Edits to a minibinder against a Cse2 family protein

The target was a CRISPR-associated protein of the Cse2 family, from Alphaproteobacteria.

Target sequence: MPPEGERFDYKVAVGEIAAKMCRLGTGDLAQLRRMEVGGPGCSAFWHLASAGGVIDAAPITPWMRIIKIMAILTPKGERAKGIPLHDDRYRLGGVLCDGGDPGWKDATRPFVSETRLARFLSQPPDHHGEALERIARALANRRVIDRGLNCADIAALLLFPESKTSAQALATSYYRRLDSALRTDKT

Starting binder, 65 residues: SAEAEAQRRLALAQMEELMRAAREAQRQGDLARRDRARAEFRYTLFLYIEHGFPPLTEEEFRAMS

Structure prediction before any mutation:
Amino acid sequence: MPPEGERFDYKVAVGEIAAKMCRLGTGDLAQLRRMEVGGPGCSAFWHLASAGGVIDAAPITPWMRIIKIMAILTPKGERAKGIPLHDDRYRLGGVLCDGGDPGWKDATRPFVSETRLARFLSQPPDHHGEALERIARALANRRVIDRGLNCADIAALLLFPESKTSAQALATSYYRRLDSALRTDKT
Amino acid sequence: SAEAEAQRRLALAQMEELMRAAREAQRQGDLARRDRARAEFRYTLFLYIEHGFPPLTEEEFRAMS
């Protein structure tokens, strides 16, 4: 079957970028984490963007934010852990709820509060990137629980900022995770 | 626009009040009231995602100014 190599698929691009990002040295990773969105980027950014096929597919500024956020979320010492950055099993909304902690179960204290979720979703679309970056920095500082997350959910929010589908998916996965904790707490 | 921003702020303030009420109900041991407030918060959030913020009447808009 011929490949679909000429068709852009942002989910595939995210997976490829995440895999290559996990192999970056600490210097390149640090440059990604501090690059100014809307500025010239850095060598590592342009290599990742090329590898993901994103340079010609969409405005580059959202991808600068996506890649910066992914770099912030990439764990230090990755060679010692082997934990993938991108893991499609852990939807972003669920991770906002449990903080990526498999042992989290206190539904009165989600990692991102229900009010903070509502504030994020109610912000104008051009503020979503900065807001999500702040959440990512908070996630990066969480307890040492080494799980990836669905980085395609990050990309969807920033590539399609007016999408009701992306916002609803985020809120749905958040509350699905919260409801799960409520059921477990009753045992 | 300024009107849309004002509607967004009002909706968020209403949702924050619901969560404040839920926490107060929990402190008082009124778990039924807590659960109702949390359910209304969740319903309101999904409503705003689906339909955007409710349009303000002219009276409500003037009252925010």

All structures and binding effects here were computed, not measured, and may be mistaken.

1. F46->T + I49->V + E50->Q sent computed binding sharply down. In the parent, here the starting binder, these second-helix residues lay along one target helix: F46 against A171, T172 and Y175, I49 against A167 and Q168, and E50 in a backbone hydrogen bond with K164. The mutant had no reliable placement. Shrinking two hydrophobic side chains while removing a charge may have been too much, but no single edit could be blamed.

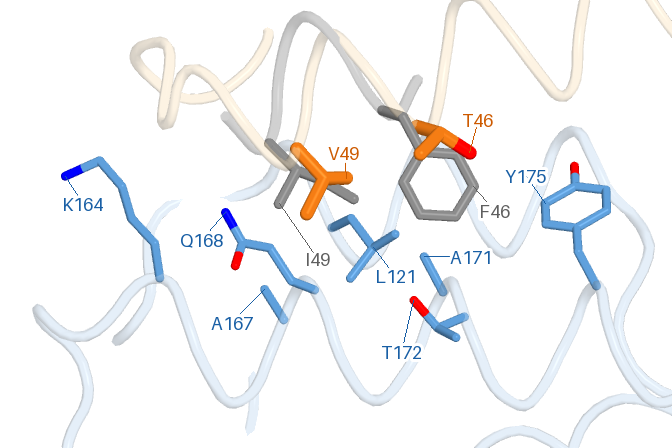
F46->T and I49->V near target K164, A167, Q168, A171, T172 and Y175, with old side chains gray, new ones orange and target residues blue. Throughout, dashed lines are the polar contacts of just the one model drawn; the description keeps to bonds found in a majority of the models.

2. With F41->P, computed binding fell steeply. The F41 ring had rested against target E114, and the mutant could not be docked with confidence. Proline removes that ring and lacks the amide hydrogen a helix needs, so it may also have distorted the second helix.

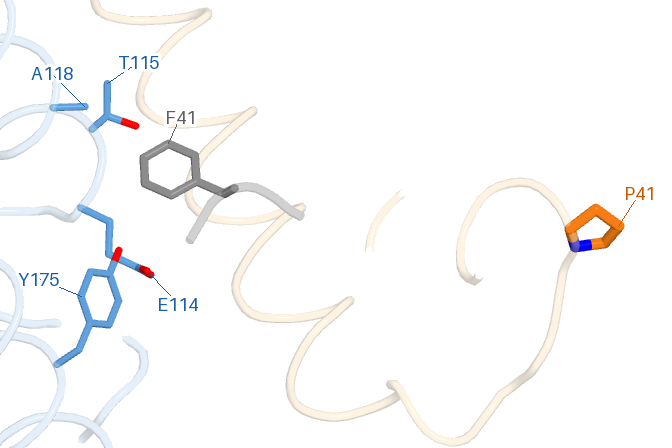
F41->P overlaid on the parent's pose, near target E114, T115, A118 and Y175.

3. F41->L also brought computed binding far down, leaving no dependable complex. Leucine is hydrophobic and suits a helix, so helix disruption alone seemed unlikely to explain both results at this position. The broad aromatic face against target E114 probably mattered.

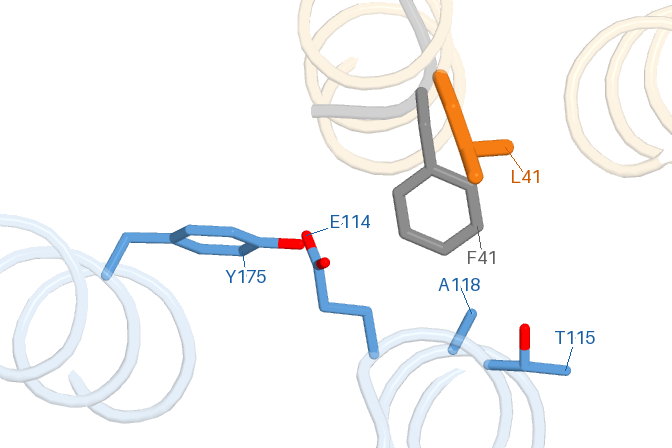
F41->L overlaid on the parent's pose, near target E114, T115, A118 and Y175.

4. Computed binding went up with R8->M + Y43->F, and this mutant became the parent. Neither position touched the target consistently, before or after, but binder L12 and Y48 both gained contact with target S122. The two edits made the side chains less polar and may have helped the helices settle, though the contacts did not show how or which edit was responsible.

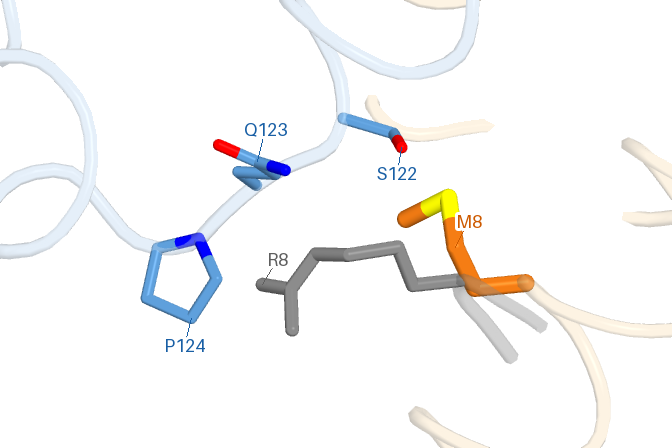
R8->M near target S122, Q123 and P124.

5. A11->F drove computed binding far below the parent's. A11, in the first helix, had made no lasting contact with the target, and the mutant had no trustworthy bound position. No lost contact accounted for this; perhaps the large ring did not fit this parent's arrangement.

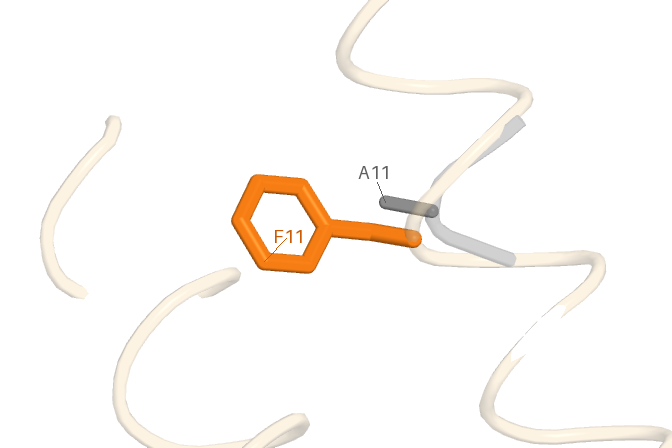
A11->F overlaid on the parent's pose, with no target residue close enough to be drawn.

6. For L12->E + F46->D + E50->W, computed binding dropped heavily and the placement became uncertain. L12 had lain against target S122, F46 had covered target A171, T172 and Y175, and E50 had hydrogen-bonded to target K164 and Q168. Two hydrophobic contacts became acids, which are costly to bury, and a polar contact became a bulky ring. Any of these could have contributed.

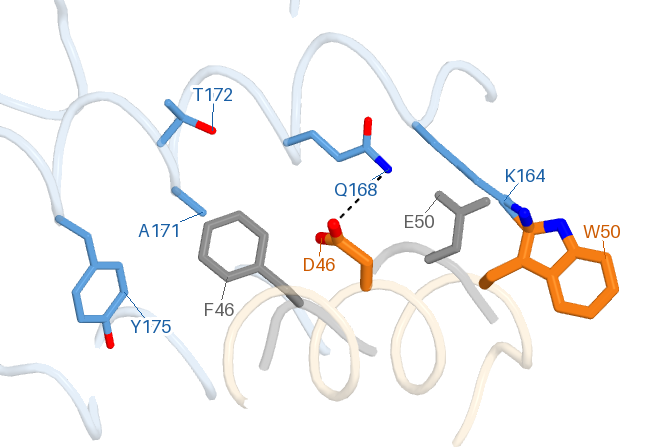
F46->D and E50->W near target K164, Q168, A171, T172 and Y175.

7. L45->H caused a large fall in computed binding, with no credible docking. L45, in the second helix, had sat against target A118. An alanine methyl group offers no hydrogen-bond partner, so histidine's polar, rigid ring was probably a poorer match than leucine.

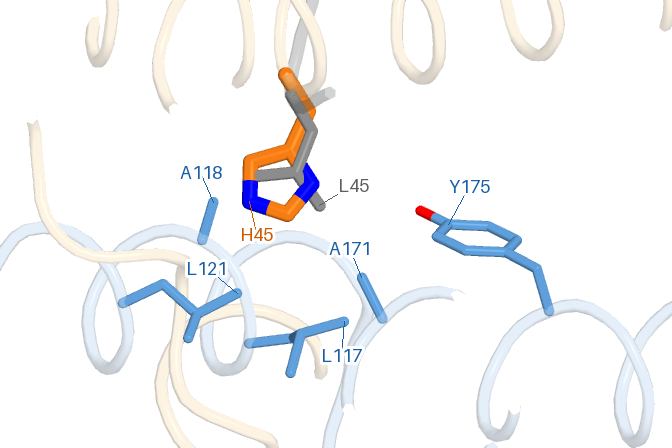
L45->H overlaid on the parent's pose, near target L117, A118, L121, A171 and Y175.

8. M19->D raised computed binding and was carried forward. In the first helix, M19 had leaned on target E114, whereas D19 hydrogen-bonded to target T115. Binder M15 also reached target A118, while binder F53 met target K164 and binder E50 formed a salt bridge with it. A short hydrogen-bond acceptor may have suited the threonine hydroxyl and let the binder sit more closely elsewhere.

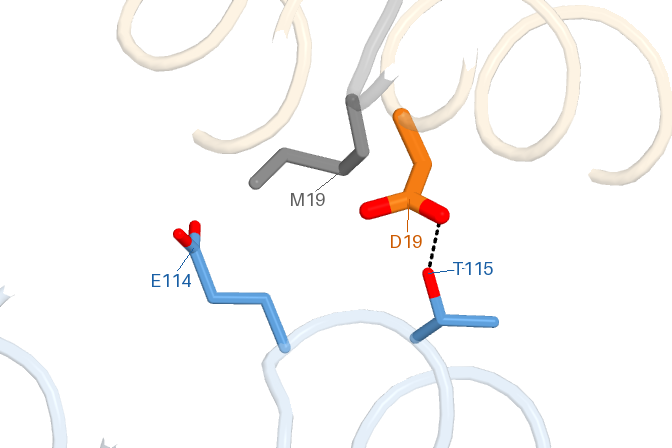
M19->D near target E114 and T115.

9. Computed binding went far down with D19->N + R42->E + A63->S, and no convincing complex emerged. In the parent, D19 had bonded to target T115, and A63, in the third helix, had touched target F160. R42 had lain against target Y175 and formed a salt bridge with target D179. Its charge reversal was the most drastic change, but this mutant could not separate the three.

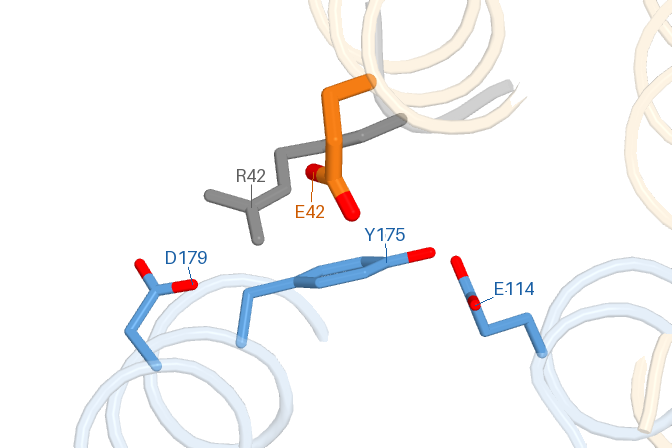
R42->E overlaid on the parent's pose, near target E114, Y175 and D179.

10. M15->Q lowered computed binding greatly, and the binder's position became unreliable. M15 had covered target A118 from the first helix. Glutamine is similar in length but ends in a polar amide, so the result suggested a preference for nonpolar surface beside that alanine.

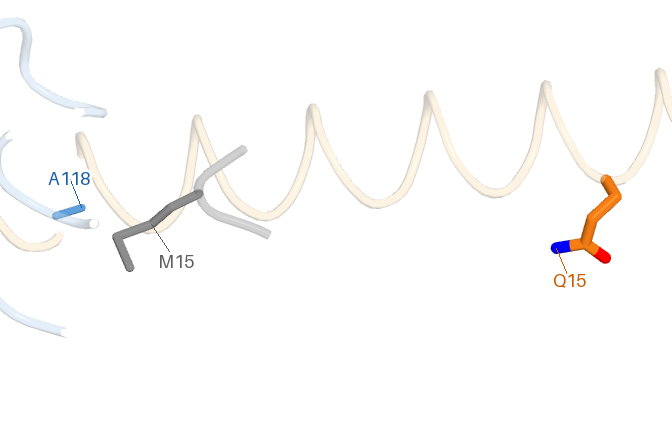
M15->Q overlaid on the parent's pose, near target A118.

11. R42->E alone took computed binding steeply down, without a secure placement. Arginine could both lie along the ring of target Y175 and pair with target D179. The shorter glutamate would instead present a like charge to D179. This edit was sufficient to explain the loss in mutant 9, leaving the other two edits there unjudged.

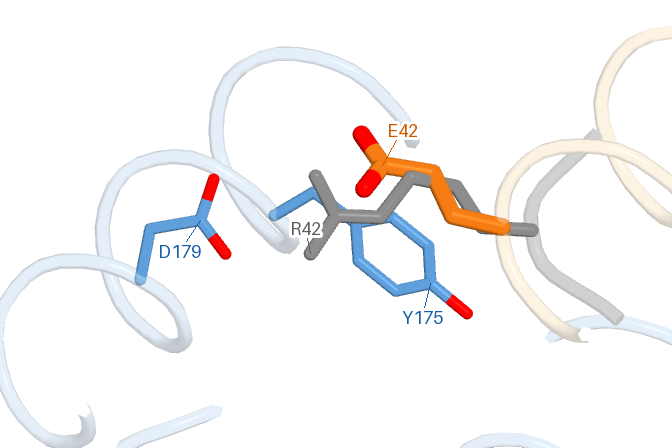
R42->E near target Y175 and D179.

12. After R38->M + L45->E, computed binding was much lower and the complex was poorly defined. R38, in the second helix, had formed a salt bridge with target E114, which methionine cannot do. The other edit put a charge where leucine had met target A118. Both were plausible causes, and the second agreed with the histidine result.

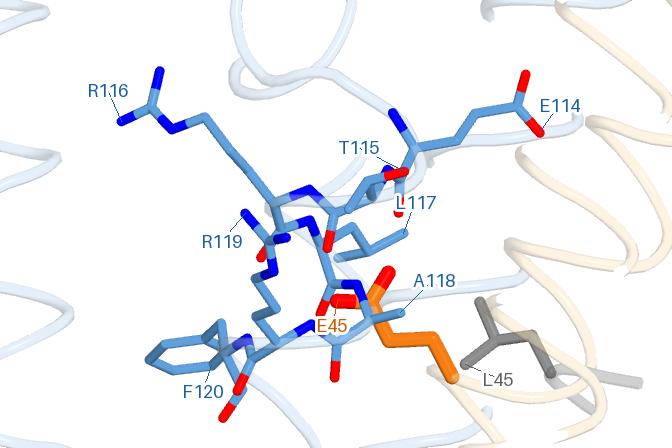
L45->E overlaid on the parent's pose, near target E114, L117, A118 and R119.

13. A11->F + L47->Y + F61->V moved computed binding up, giving a new parent. F11 now lay against target A118 and S122, while positions 47 and 61 stayed without regular target contact. Binder M8 reached target S122, and binder L12 shifted from there to target R119. The hydrogen bond from D19 to target T115 was lost, as was contact between F41 and target A118. The ring plausibly covered these small target residues well, yet A11->F alone had lowered computed binding in mutant 5. Its effect apparently depended on the accompanying edits, the inherited D19, or both.

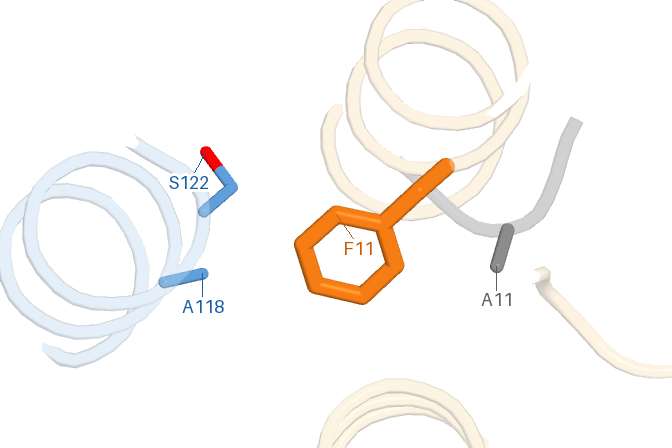
A11->F near target A118 and S122.

14. Computed binding went down with F11->Y + E50->D. Y11 did not keep the contacts with target A118 and S122, although binder L12 moved onto A118. D50 kept the backbone hydrogen bond with target K164 and formed a salt bridge with it, but lost the hydrogen bond to target Q168. The added hydroxyl, the shorter acid, or both may have been at fault.

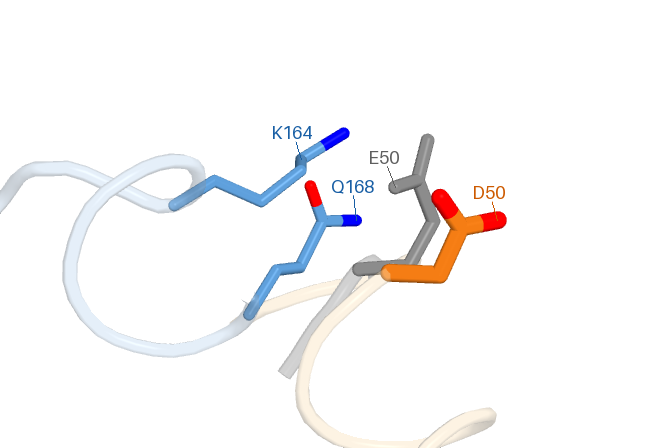
E50->D near target K164 and Q168.

15. R42->M + L45->F + Y48->L cut computed binding severely, and the mutant found no dependable position. R42 had engaged target Y175 and D179, L45 had met target A118, and Y48 had rested on target S122. Methionine could not keep the salt bridge, phenylalanine may have crowded the leucine site, and position 48 lost its ring. Their separate effects remained unknown.

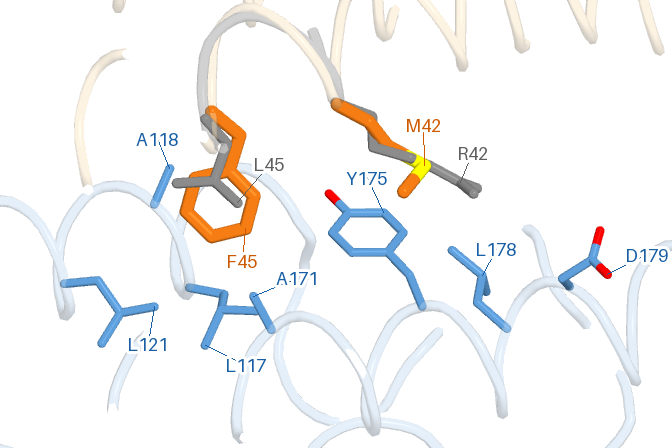
R42->M and L45->F near target L117, A118, L121, Y175 and D179.

16. F46->A + I49->L left computed binding about level, and the parent was kept. A46 gave up the contacts with target A171, T172 and Y175, while L49 retained target A167 and Q168 and added target L121. Binder E50 gained a salt bridge with target K164, and binder L45 lost contact with target A118. The gains may have offset the losses. F46 was thus dispensable in this setting, so losing its ring need not have explained mutants 1 and 6.

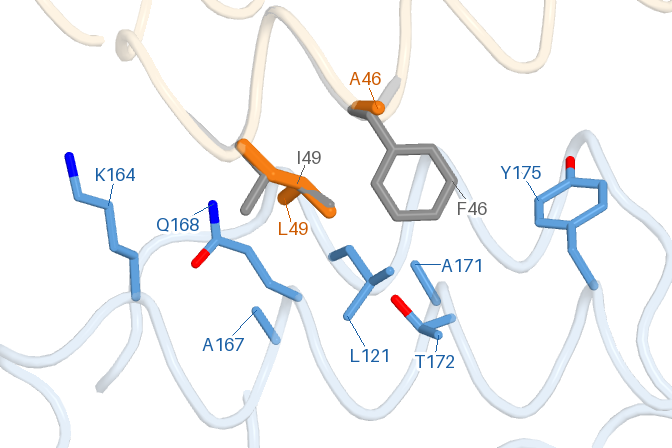
F46->A and I49->L near target L121, A167, Q168, A171, T172 and Y175.

The best design was mutant 13, carrying R8->M + A11->F + M19->D + Y43->F + L47->Y + F61->V. Its computed binding was far above the starting binder's, and its interface was predicted with confidence.

Final sequence: SAEAEAQMRLFLAQMEELDRAAREAQRQGDLARRDRARAEFRFTLFYYIEHGFPPLTEEEVRAMS

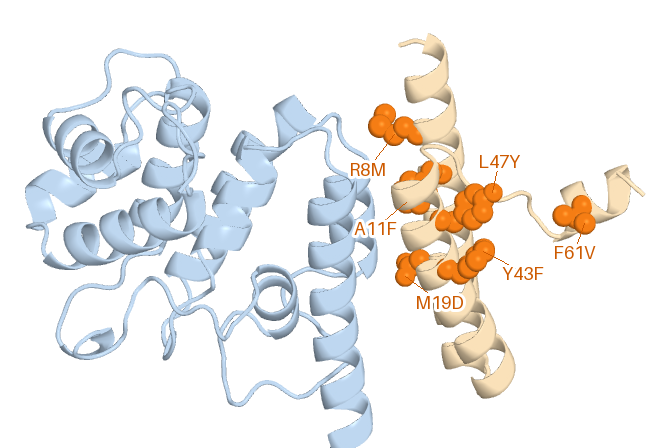
The final complex, with the target pale blue, the binder pale orange and side chains that differ from the start as orange spheres.

The predictions favored a hydrophobic center with charged partners around it. Binder M8, F11, L45 and Y48 covered target A118 and S122, with L12 beside them on target R119. Single edits supported an aromatic ring at 41 against target E114, leucine at 45, methionine at 15 in the parent tested, and arginine at 42 facing target Y175 and D179. Binder R38 paired with target E114, binder E16 with target R119, and binder E50 hydrogen-bonded to target K164 and Q168, although none of these was tested alone. Position 49 accepted isoleucine or leucine against target A167 and Q168, and the ring at 46 could be spared alongside L49. Aspartate was favored over methionine at 19, though its hydrogen bond did not persist.

The predictions argued against polar side chains at 15 and 45, an acid facing target D179, and proline or leucine at 41. Added bulk at 11 was favored only together with other edits.